The target is Cmr5, a CRISPR type III-B/RAMP module-associated protein from Bacillota.

Target sequence: MKQVCEKENNKTKTEYRALVRSLPSMIQTNGFAAVIAFLYAKRLKNTPHQKVYQTIFDWLKQQGILNSSDKEFIEAVTKQNRDGYKRMTWETMSLLDWLKRFAEGMIEVEPIKRQEAE

Starting nanobody (VHH) binder, numbered sequentially: QLQLVESGGGLVQPGGSLRLSCEASGFTGSIIISGWYRQAPGKQRELVAFIAVGDLTEYADSVKGRFTISRDNAKNTVYLQMNSLRPEDTAIYYCATVVFSSGPRGTSKLYWGKGTPVTVSS

In silico complex, binder last:
Amino acid sequence: MKQVCEKENNKTKTEYRALVRSLPSMIQTNGFAAVIAFLYAKRLKNTPHQKVYQTIFDWLKQQGILNSSDKEFIEAVTKQNRDGYKRMTWETMSLLDWLKRFAEGMIEVEPIKRQEAE
Amino acid sequence: QLQLVESGGGLVQPGGSLRLSCEASGFTGSIIISGWYRQAPGKQRELVAFIAVGDLTEYADSVKGRFTISRDNAKNTVYLQMNSLRPEDTAIYYCATVVFSSGPRGTSKLYWGKGTPVTVSS
């Protein structure tokens, strides 16, 4: 029993890294809503899918894109119009880009300009 | 403006423990990620650990099980508890924080602390 739990823990940590690195391309290929539904379908207590699902939800609420009173992320996504959907997608891609950069140790190679689009 | 103040570094014997702190102040907006990088002399800077919104955490393989990252949102402070320290953990440890500013064009920017030295030696 302990050996099985330890294997699942190690698998979860490995999937966590792979998931965070792969999500930006999955969103570009399959769309934001499909990726959120994928995370929803795979969510279990203390899984990487649940953690990433919740992280994105909390971020979008913190940014005011989703209502702070929304209780269910997948339902909140389906209520968004086209502009809300585009905002959710853009904000989520920004979050994931920073997560990927931190995980890969690449943050020094791409300096960030302050407020300019250039 | 935004300042990141690291503390908690020093000299410790192998097997010892240290707790690093990084307090962020002088900013407006939301912290997306806080983390720790380290750089030993003659080596490239490397990730140690980070914590993102929603308690998403990641650790370098070399520190897993020995180091724990955590945060106190009320104090805008991130911590690195370092246990079972080894001579190869000797480095300057840098706090890194990404802040999202909600100004006219909402942008995120990475800030670095000045670093706090950690020496693990008998």
């Amino acid at each position: 029993m302990k050996q099985v739990c330890e294997k699942e823990n190690n698998k979860t940590k490995t999937e966590y890294r792979a998931l965070v690195r792969s999500l930006p391309s999955m969103i570009q290929t399959n769309g934001f809503a499909a990726v959120i539904a994928f995370l929803y379908a795979k969510r279990l207590k203390n899984t990487p899918h649940q953690k990433v699902y919740q992280t994105i939800f909390d971020w979008l609420k913190q940014q005011g894109i989703l209502n702070s009173s929304d209780k269910e992320f997948i339902e909140a996504v389906t209520k968004q119009n086209r502009d809300g959907y585009k905002r959710m997608t853009w904000e989520t891609m920004s979050l994931l880009d920073w997560l990927k950069r931190f995980a890969e140790g690449m943050i020094e190679v791409e300096p960030i300009k302050r407020q300019e689009a250039e | 403006q935004l300042q990141l103040v690291e503390s908690g570094g020093g000299l410790v014997q192998p097997g010892g423990s240290l707790r690093l702190s990084c307090e962020a102040s002088g900013f407006t907006g939301s912290i997306i990620i806080s983390g720790w990088y380290r750089q030993a002399p003659g080596k490239q800077r490397e990730l140690v650990a980070f914590i993102a919104v929603g308690d998403l955490t990641e650790y370098a393989d070399s520190v897993k099980g020995r180091f724990t990252i955590s945060r106190d949102n009320a104090k805008n402070t991130v911590y690195l508890q370092m246990n079972s320290l080894r001579p190869e953990d000797t480095a300057i440890y840098y706090c890194a924080t990404v802040v999202f500013s909600s100004g006219p064009r909402g942008t995120s920017k990475l800030y670095w602390g000045k670093g706090t030295p950690v020496t693990v030696s008998s």

Every structure here, like every gain, loss or neutral outcome, is computed rather than measured.

## Mutant 1: F50V

What change in predicted affinity results from F50V in the binder's CDR2?

Result: Predicted affinity falls. F50 rests against target F102 and A103, whereas valine reaches only F102. The pose shifts: binder L110 loses target F102, although binder I32 and F100 pick up target W98 and S94, respectively. The larger ring probably covers this hydrophobic patch better, and the starting design remains the parent sequence.

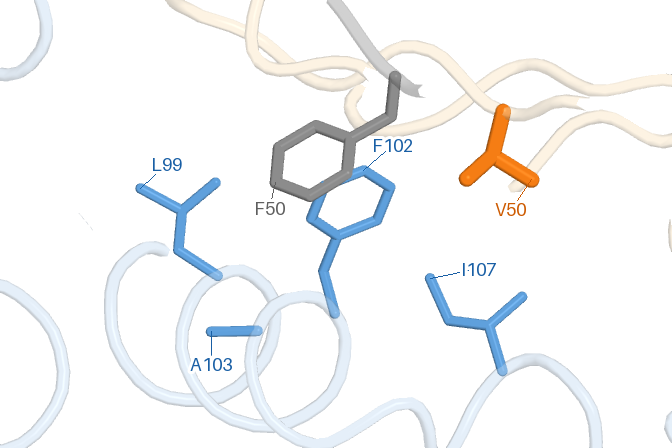
F50V, with the old side chain in gray, the new one in orange, and target L99, F102, A103 and I107 in blue. These views use one predicted model apiece and draw its polar contacts as dashes; the text counts only contacts that most of the models share.

## Mutant 2: F100L

Say we put F100L into CDR3. Gain, loss, or no real change in predicted binding?

Result: No real change is predicted. Phenylalanine contacts target W59 and Q63, and leucine keeps only W59. An aromatic ring seems dispensable here. Neutral substitutions like this one are not carried forward.

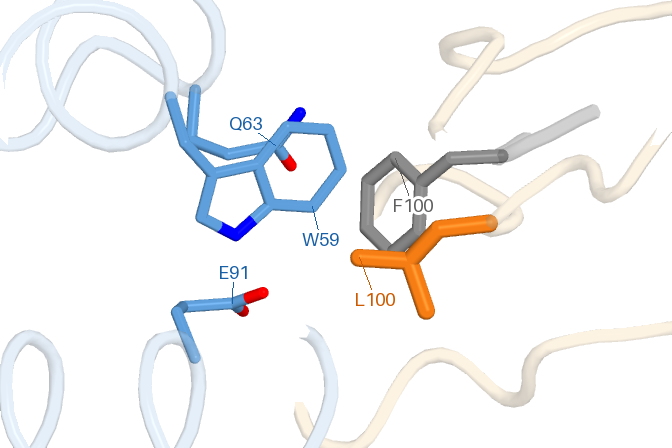
F100L beside target W59, Q63 and E91.

## Mutant 3: L56I

How would L56I in CDR2 change the binder's engagement with the target?

Result: It weakens modelled engagement. Leucine nestles against target Y16 and L99, but isoleucine loses both and only grazes target T55 in a shifted pose. The two side chains are the same size, so shape is the likely cause: isoleucine branches closer to the backbone.

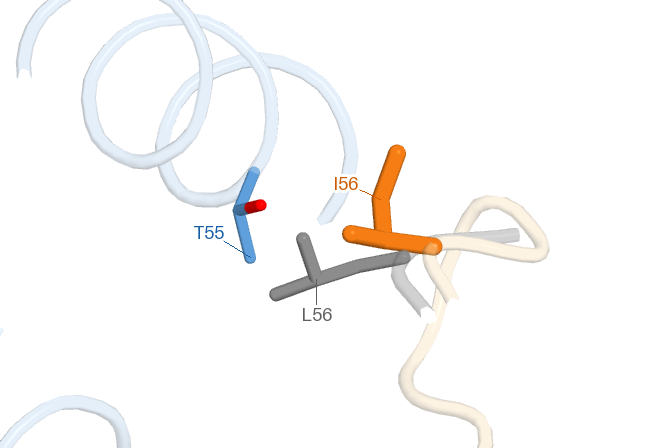
L56I near target T55, with the old binder laid onto the new pose.

## Mutant 4: S108D

What happens to predicted affinity with S108D in CDR3?

Result: Predicted affinity holds steady. Like serine, aspartate lies against target W98 and hydrogen bonds to it. It adds a hydrogen bond to target S94 and a salt bridge to target R114, but the cost of stripping water from a charged group may offset them.

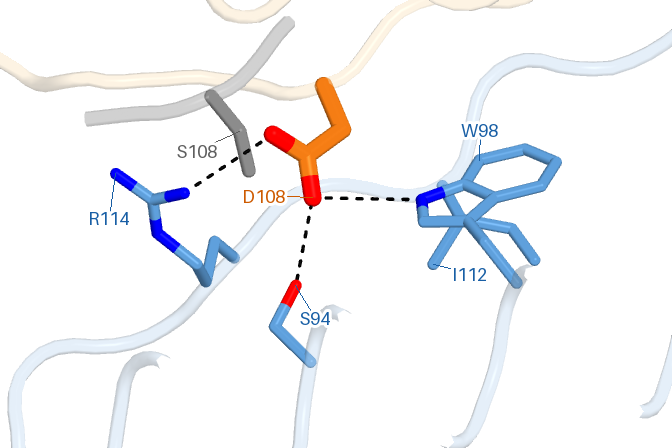
S108D among target S94, W98, I112 and R114.

## Mutant 5: G54A

Suppose CDR2 carries G54A. Gain, loss, or no real change in predicted binding?

Result: No real change is expected. Glycine only skims target T55 and D58, while alanine's methyl group settles against target Q54 and T55. There is room for it, but such a small contact apparently adds little.

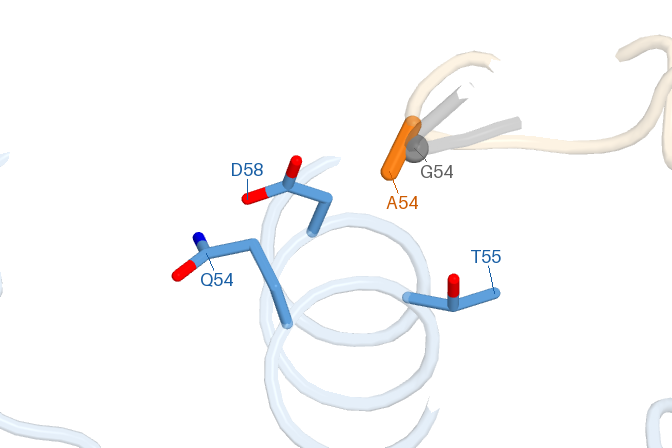
G54A next to target Q54, T55 and D58.

## Mutant 6: S108A

How would S108A alter the binder's hold on the target?

Result: It weakens the predicted hold. Alanine still touches target W98 but lacks the hydroxyl that hydrogen bonds to it. Since aspartate keeps that bond and is tolerated, a polar group appears useful at this CDR3 position.

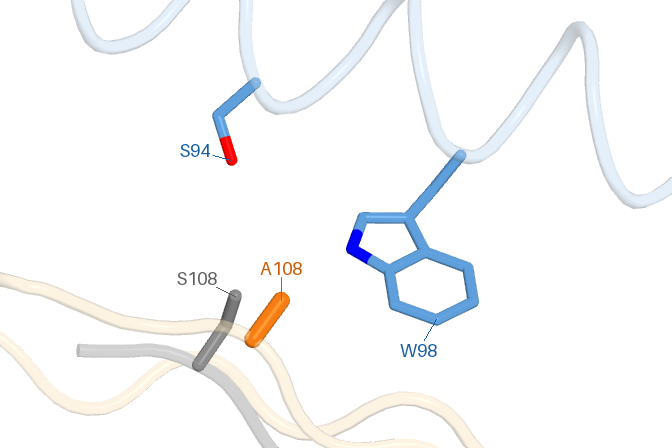
S108A with target S94 and W98.

## Mutant 7: V98G

How does predicted affinity respond to V98G in CDR3?

Result: Predicted affinity falls. Valine sits against the rings of target W98 and F102, whereas glycine hardly reaches W98. The binder shifts, its I32 gaining target W98 and its F100 losing target Q63. Removing the side chain probably leaves a gap in the hydrophobic interface.

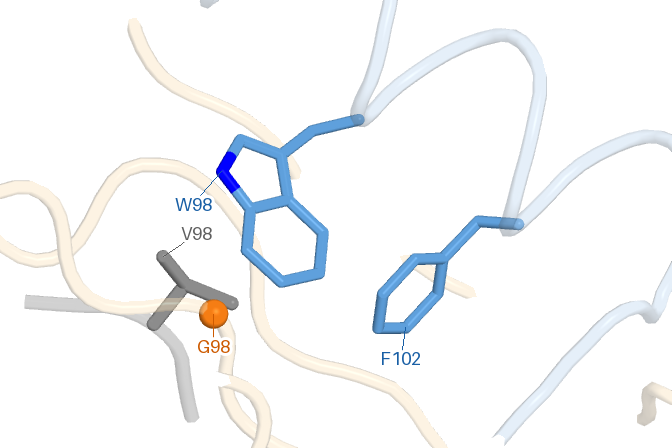
V98G facing target W98 and F102.

## Mutant 8: K109D

Say we introduce K109D into CDR3. Is the prediction a gain, a loss, or no real change?

Result: No real change in predicted binding. Lysine lies against target R114, bringing like charges together. Aspartate loses that contact and merely brushes target W98. Any repulsion relieved seems minor, and no salt bridge takes its place.

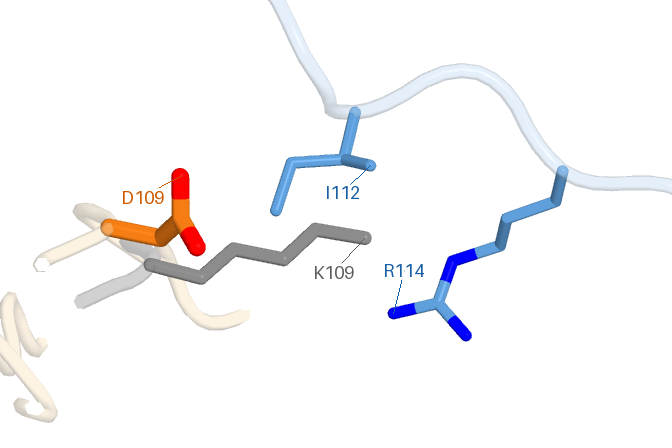
K109D near target I112 and R114.

## Mutant 9: I31L

What would I31L in CDR1 do to engagement with the target?

Result: It leaves modelled engagement about the same. Isoleucine and leucine both make only glancing contact with target Q62, so the difference in their branching probably matters little.

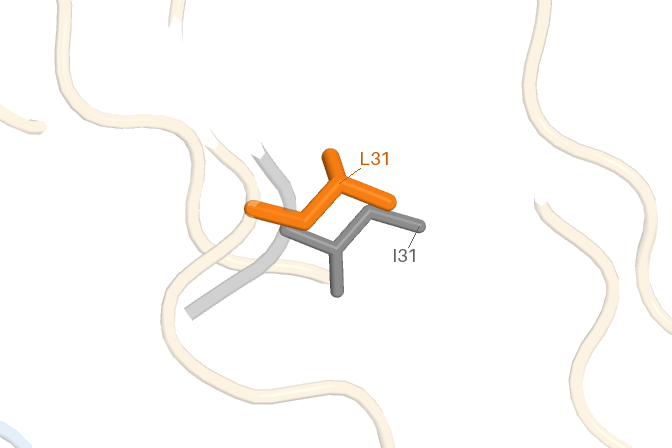
I31L, with no target residue close enough to be drawn.

## Mutant 10: I32L

What change in predicted affinity follows I32L in CDR1?

Result: Predicted affinity holds steady. Isoleucine contacts target W59, and leucine reaches target L95 as well. More hydrophobic surface is thus within reach of this position, though leucine's extra contact makes no clear difference.

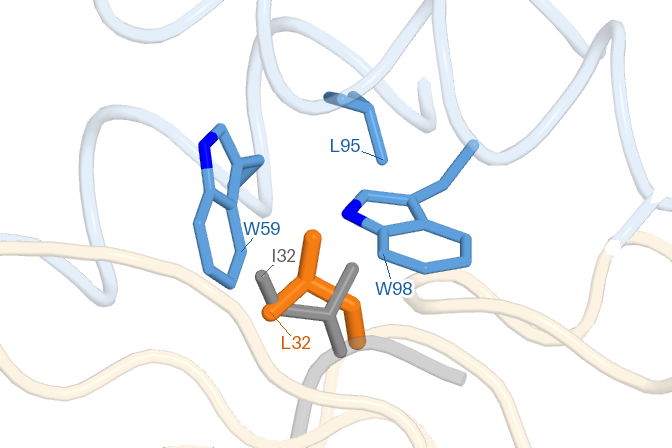
I32L alongside target W59, L95 and W98.

## Mutant 11: T57I

Suppose we make T57I in CDR2. Gain, loss, or no real change in computed binding?

Result: No real change is predicted. Threonine has no consistent contact with the target, and isoleucine only grazes target K51. The pose shifts, but the position appears peripheral with either side chain.

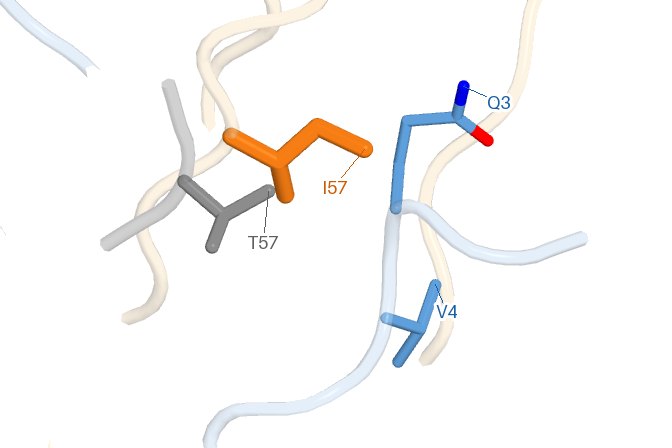
T57I with target Q3 and V4.

## Mutant 12: L56F

How would L56F affect the binder's engagement with the target?

Result: It weakens predicted engagement. Phenylalanine keeps leucine's contact with target Y16 but loses target L99. Elsewhere, binder L110 parts from target F102, and binder G106 gains a backbone hydrogen bond to target W90. Both L56I and L56F give up target L99, suggesting that leucine's shape suits this spot.

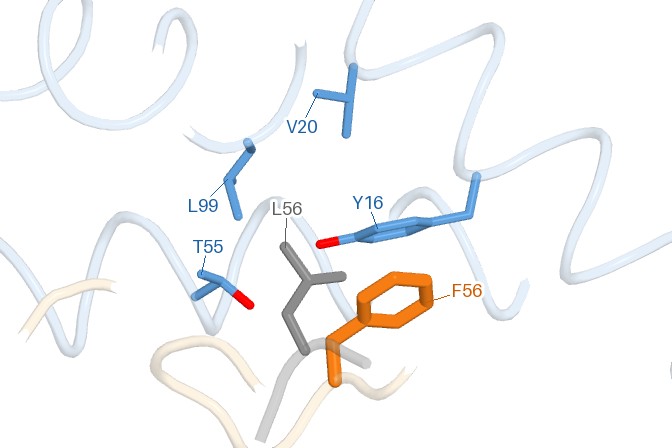
L56F among target Y16, V20, T55 and L99.

## Mutant 13: S108I

What does S108I do to predicted affinity?

Result: Predicted affinity falls. The mutant cannot be placed reliably on the target, so its contacts offer no explanation. Like alanine, though, isoleucine has no side-chain group to replace serine's hydrogen bond to target W98, which fits a preference for a small polar residue.

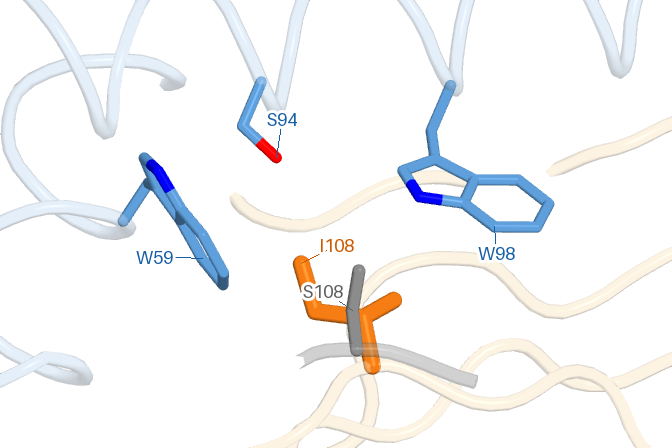
S108I with target W59, S94 and W98.

## Mutant 14: G106D

Say we build G106D into CDR3. Gain, loss, or no real change in predicted binding?

Result: No real change is expected. Glycine lightly brushes target W90, while aspartate brings its negative charge close to target E91. Surrounding water or loop flexibility may soften the repulsion.

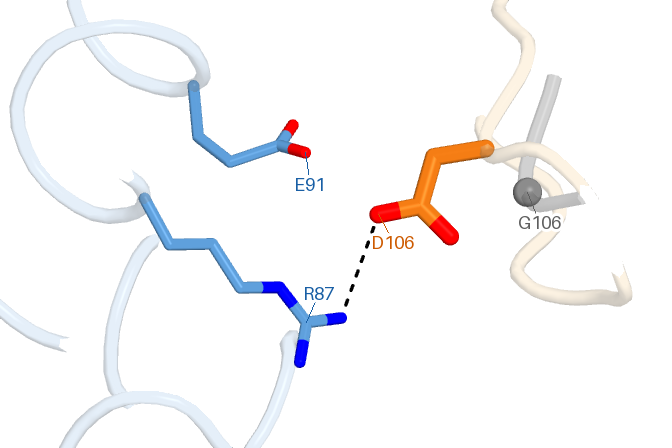
G106D near target R87 and E91.

## Mutant 15: V98M

How would V98M change the binder's hold on the target?

Result: It greatly weakens the predicted hold. Valine fits against target W98 and F102, but methionine yields no trustworthy pose to compare. The longer chain may crowd those rings. With glycine also disfavored, the position seems to need a side chain close to valine's size.

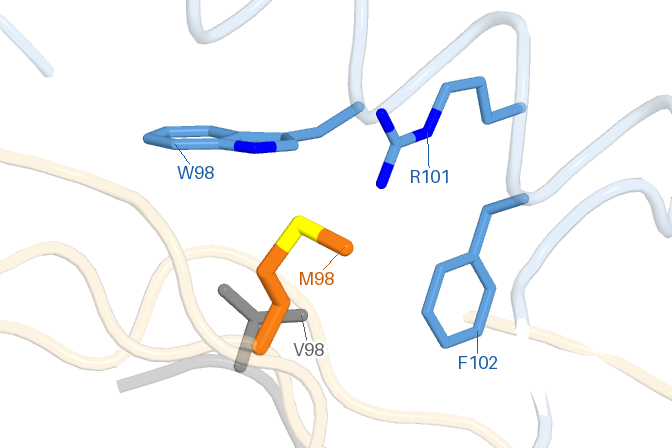
V98M with target W98, R101 and F102.

## Mutant 16: V53Y

What change in predicted affinity comes with V53Y in CDR2?

Result: Predicted affinity holds steady. Valine touches target W59, and its backbone hydrogen bonds to target T55. Tyrosine loses that bond but spreads across target D58, W59 and Q62, apparently an even trade.

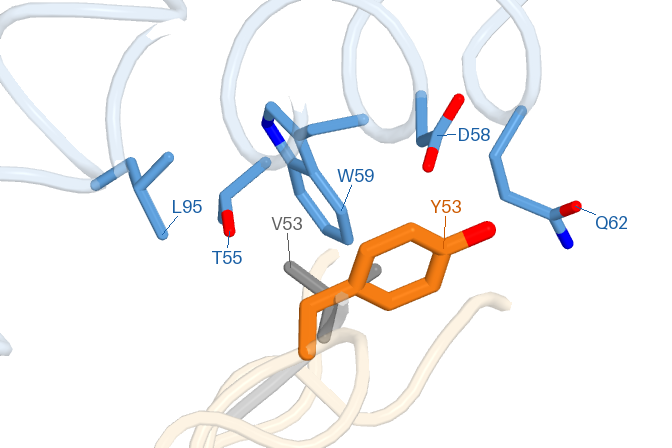
V53Y beside target T55, D58, W59, Q62 and L95.

## Mutant 17: F100R

Suppose the binder carries F100R. Gain, loss, or no real change in predicted binding?

Result: A predicted gain. Arginine keeps phenylalanine's contact with target W59, hydrogen bonds to target Q63 where the ring only touched it, and adds a salt bridge to target E91. Binder S108 loses its hydrogen bond to target W98, so that bond is not indispensable. Since leucine is neutral here, the benefit probably comes from arginine's charged tip. This mutant becomes the parent sequence.

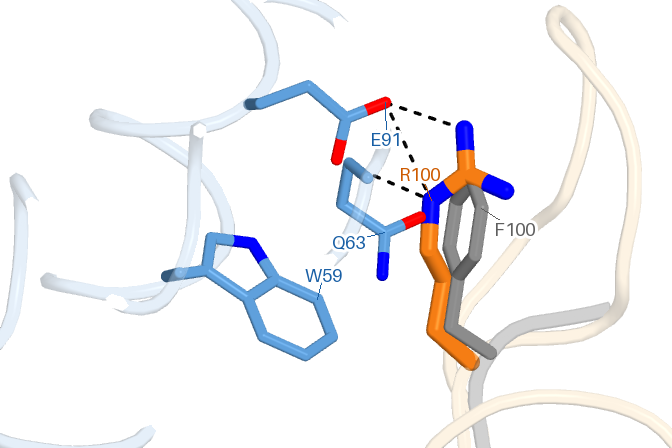
F100R beside target W59, Q63 and E91.

## Mutant 18: I32M

With R100 in the parent sequence, how would I32M change engagement with the target?

Result: It strengthens modelled engagement. Isoleucine contacts only target W59, whereas methionine spans target W59, L95 and W98. Binder S30 also settles against target Q62, and binder L47 against target F102. The flexible, unbranched chain probably fills this site better than isoleucine or leucine, though the leucine mutant lacks R100 and is an imperfect comparison. I32M/F100R becomes the parent sequence.

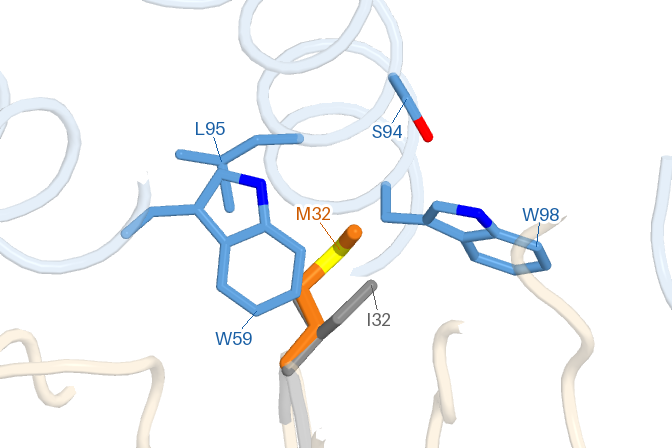
I32M among target W59, S94, L95 and W98.

## Mutant 19: G54S

What happens to predicted affinity when G54S is added to I32M/F100R?

Result: Predicted affinity holds steady. Glycine scarcely reaches target D58. Serine contacts target Q54 and D58, hydrogen bonding to D58 and to the backbone of Q54, while binder S30 loses its packing against target Q62. As with alanine, the added contacts bring no clear benefit, perhaps because the new bonds only replace bonds to water. The parent sequence is kept.

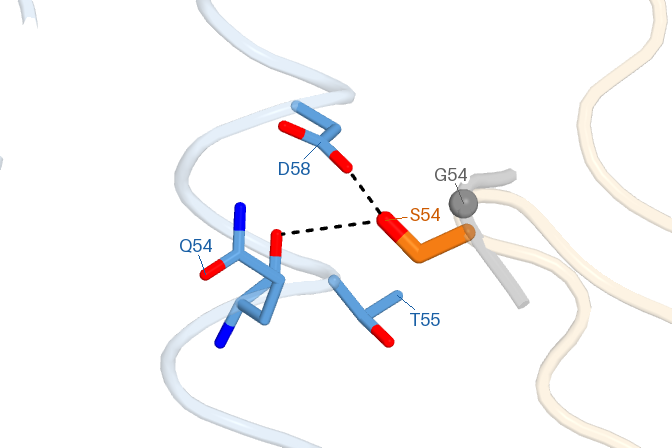
G54S next to target Q54, T55 and D58.

## The resulting design

The best design is I32M/F100R, which is predicted to bind far better than the starting nanobody and has a confidently modelled interface.

Final sequence: QLQLVESGGGLVQPGGSLRLSCEASGFTGSIMISGWYRQAPGKQRELVAFIAVGDLTEYADSVKGRFTISRDNAKNTVYLQMNSLRPEDTAIYYCATVVRSSGPRGTSKLYWGKGTPVTVSS

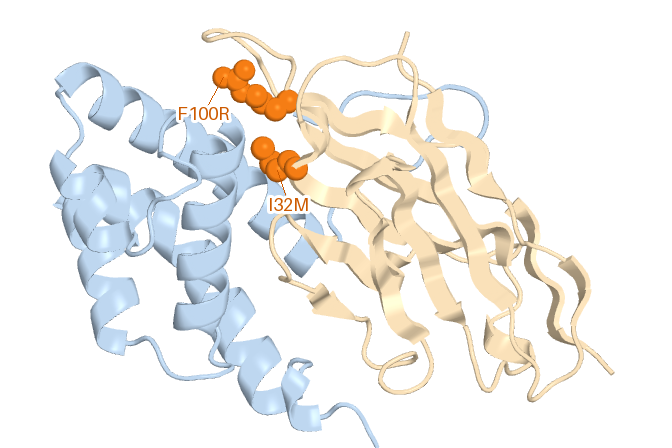
The whole final complex, with the target in pale blue, the binder in pale orange and the I32M/F100R side chains as orange spheres.

## What Cmr5 wants from a binder

The predictions favor a close hydrophobic fit over target W59, L95, W98, L99 and F102. Among the side chains tried, that means a flexible methionine at binder position 32, phenylalanine at 50, a compact valine at 98, and leucine at 56, which also reaches target Y16. Binder I33, Y37, L47, A96 and L110 gather around target F102 too, but their importance is untested.

Beside this surface, the predictions favor arginine at binder position 100, where it can lie against target W59 and bond to target Q63 and E91. They also favor a small polar residue at binder position 108, whose serine hydrogen bonds to target S94 in the final model.

The predictions argue against shrinking binder F50 to valine, swapping L56 for isoleucine or phenylalanine, making S108 nonpolar, and changing V98 to glycine or, above all, methionine. The substitutions tried at binder positions 31, 53, 54, 57, 106 and 109 leave predicted binding about the same, even where they add contacts.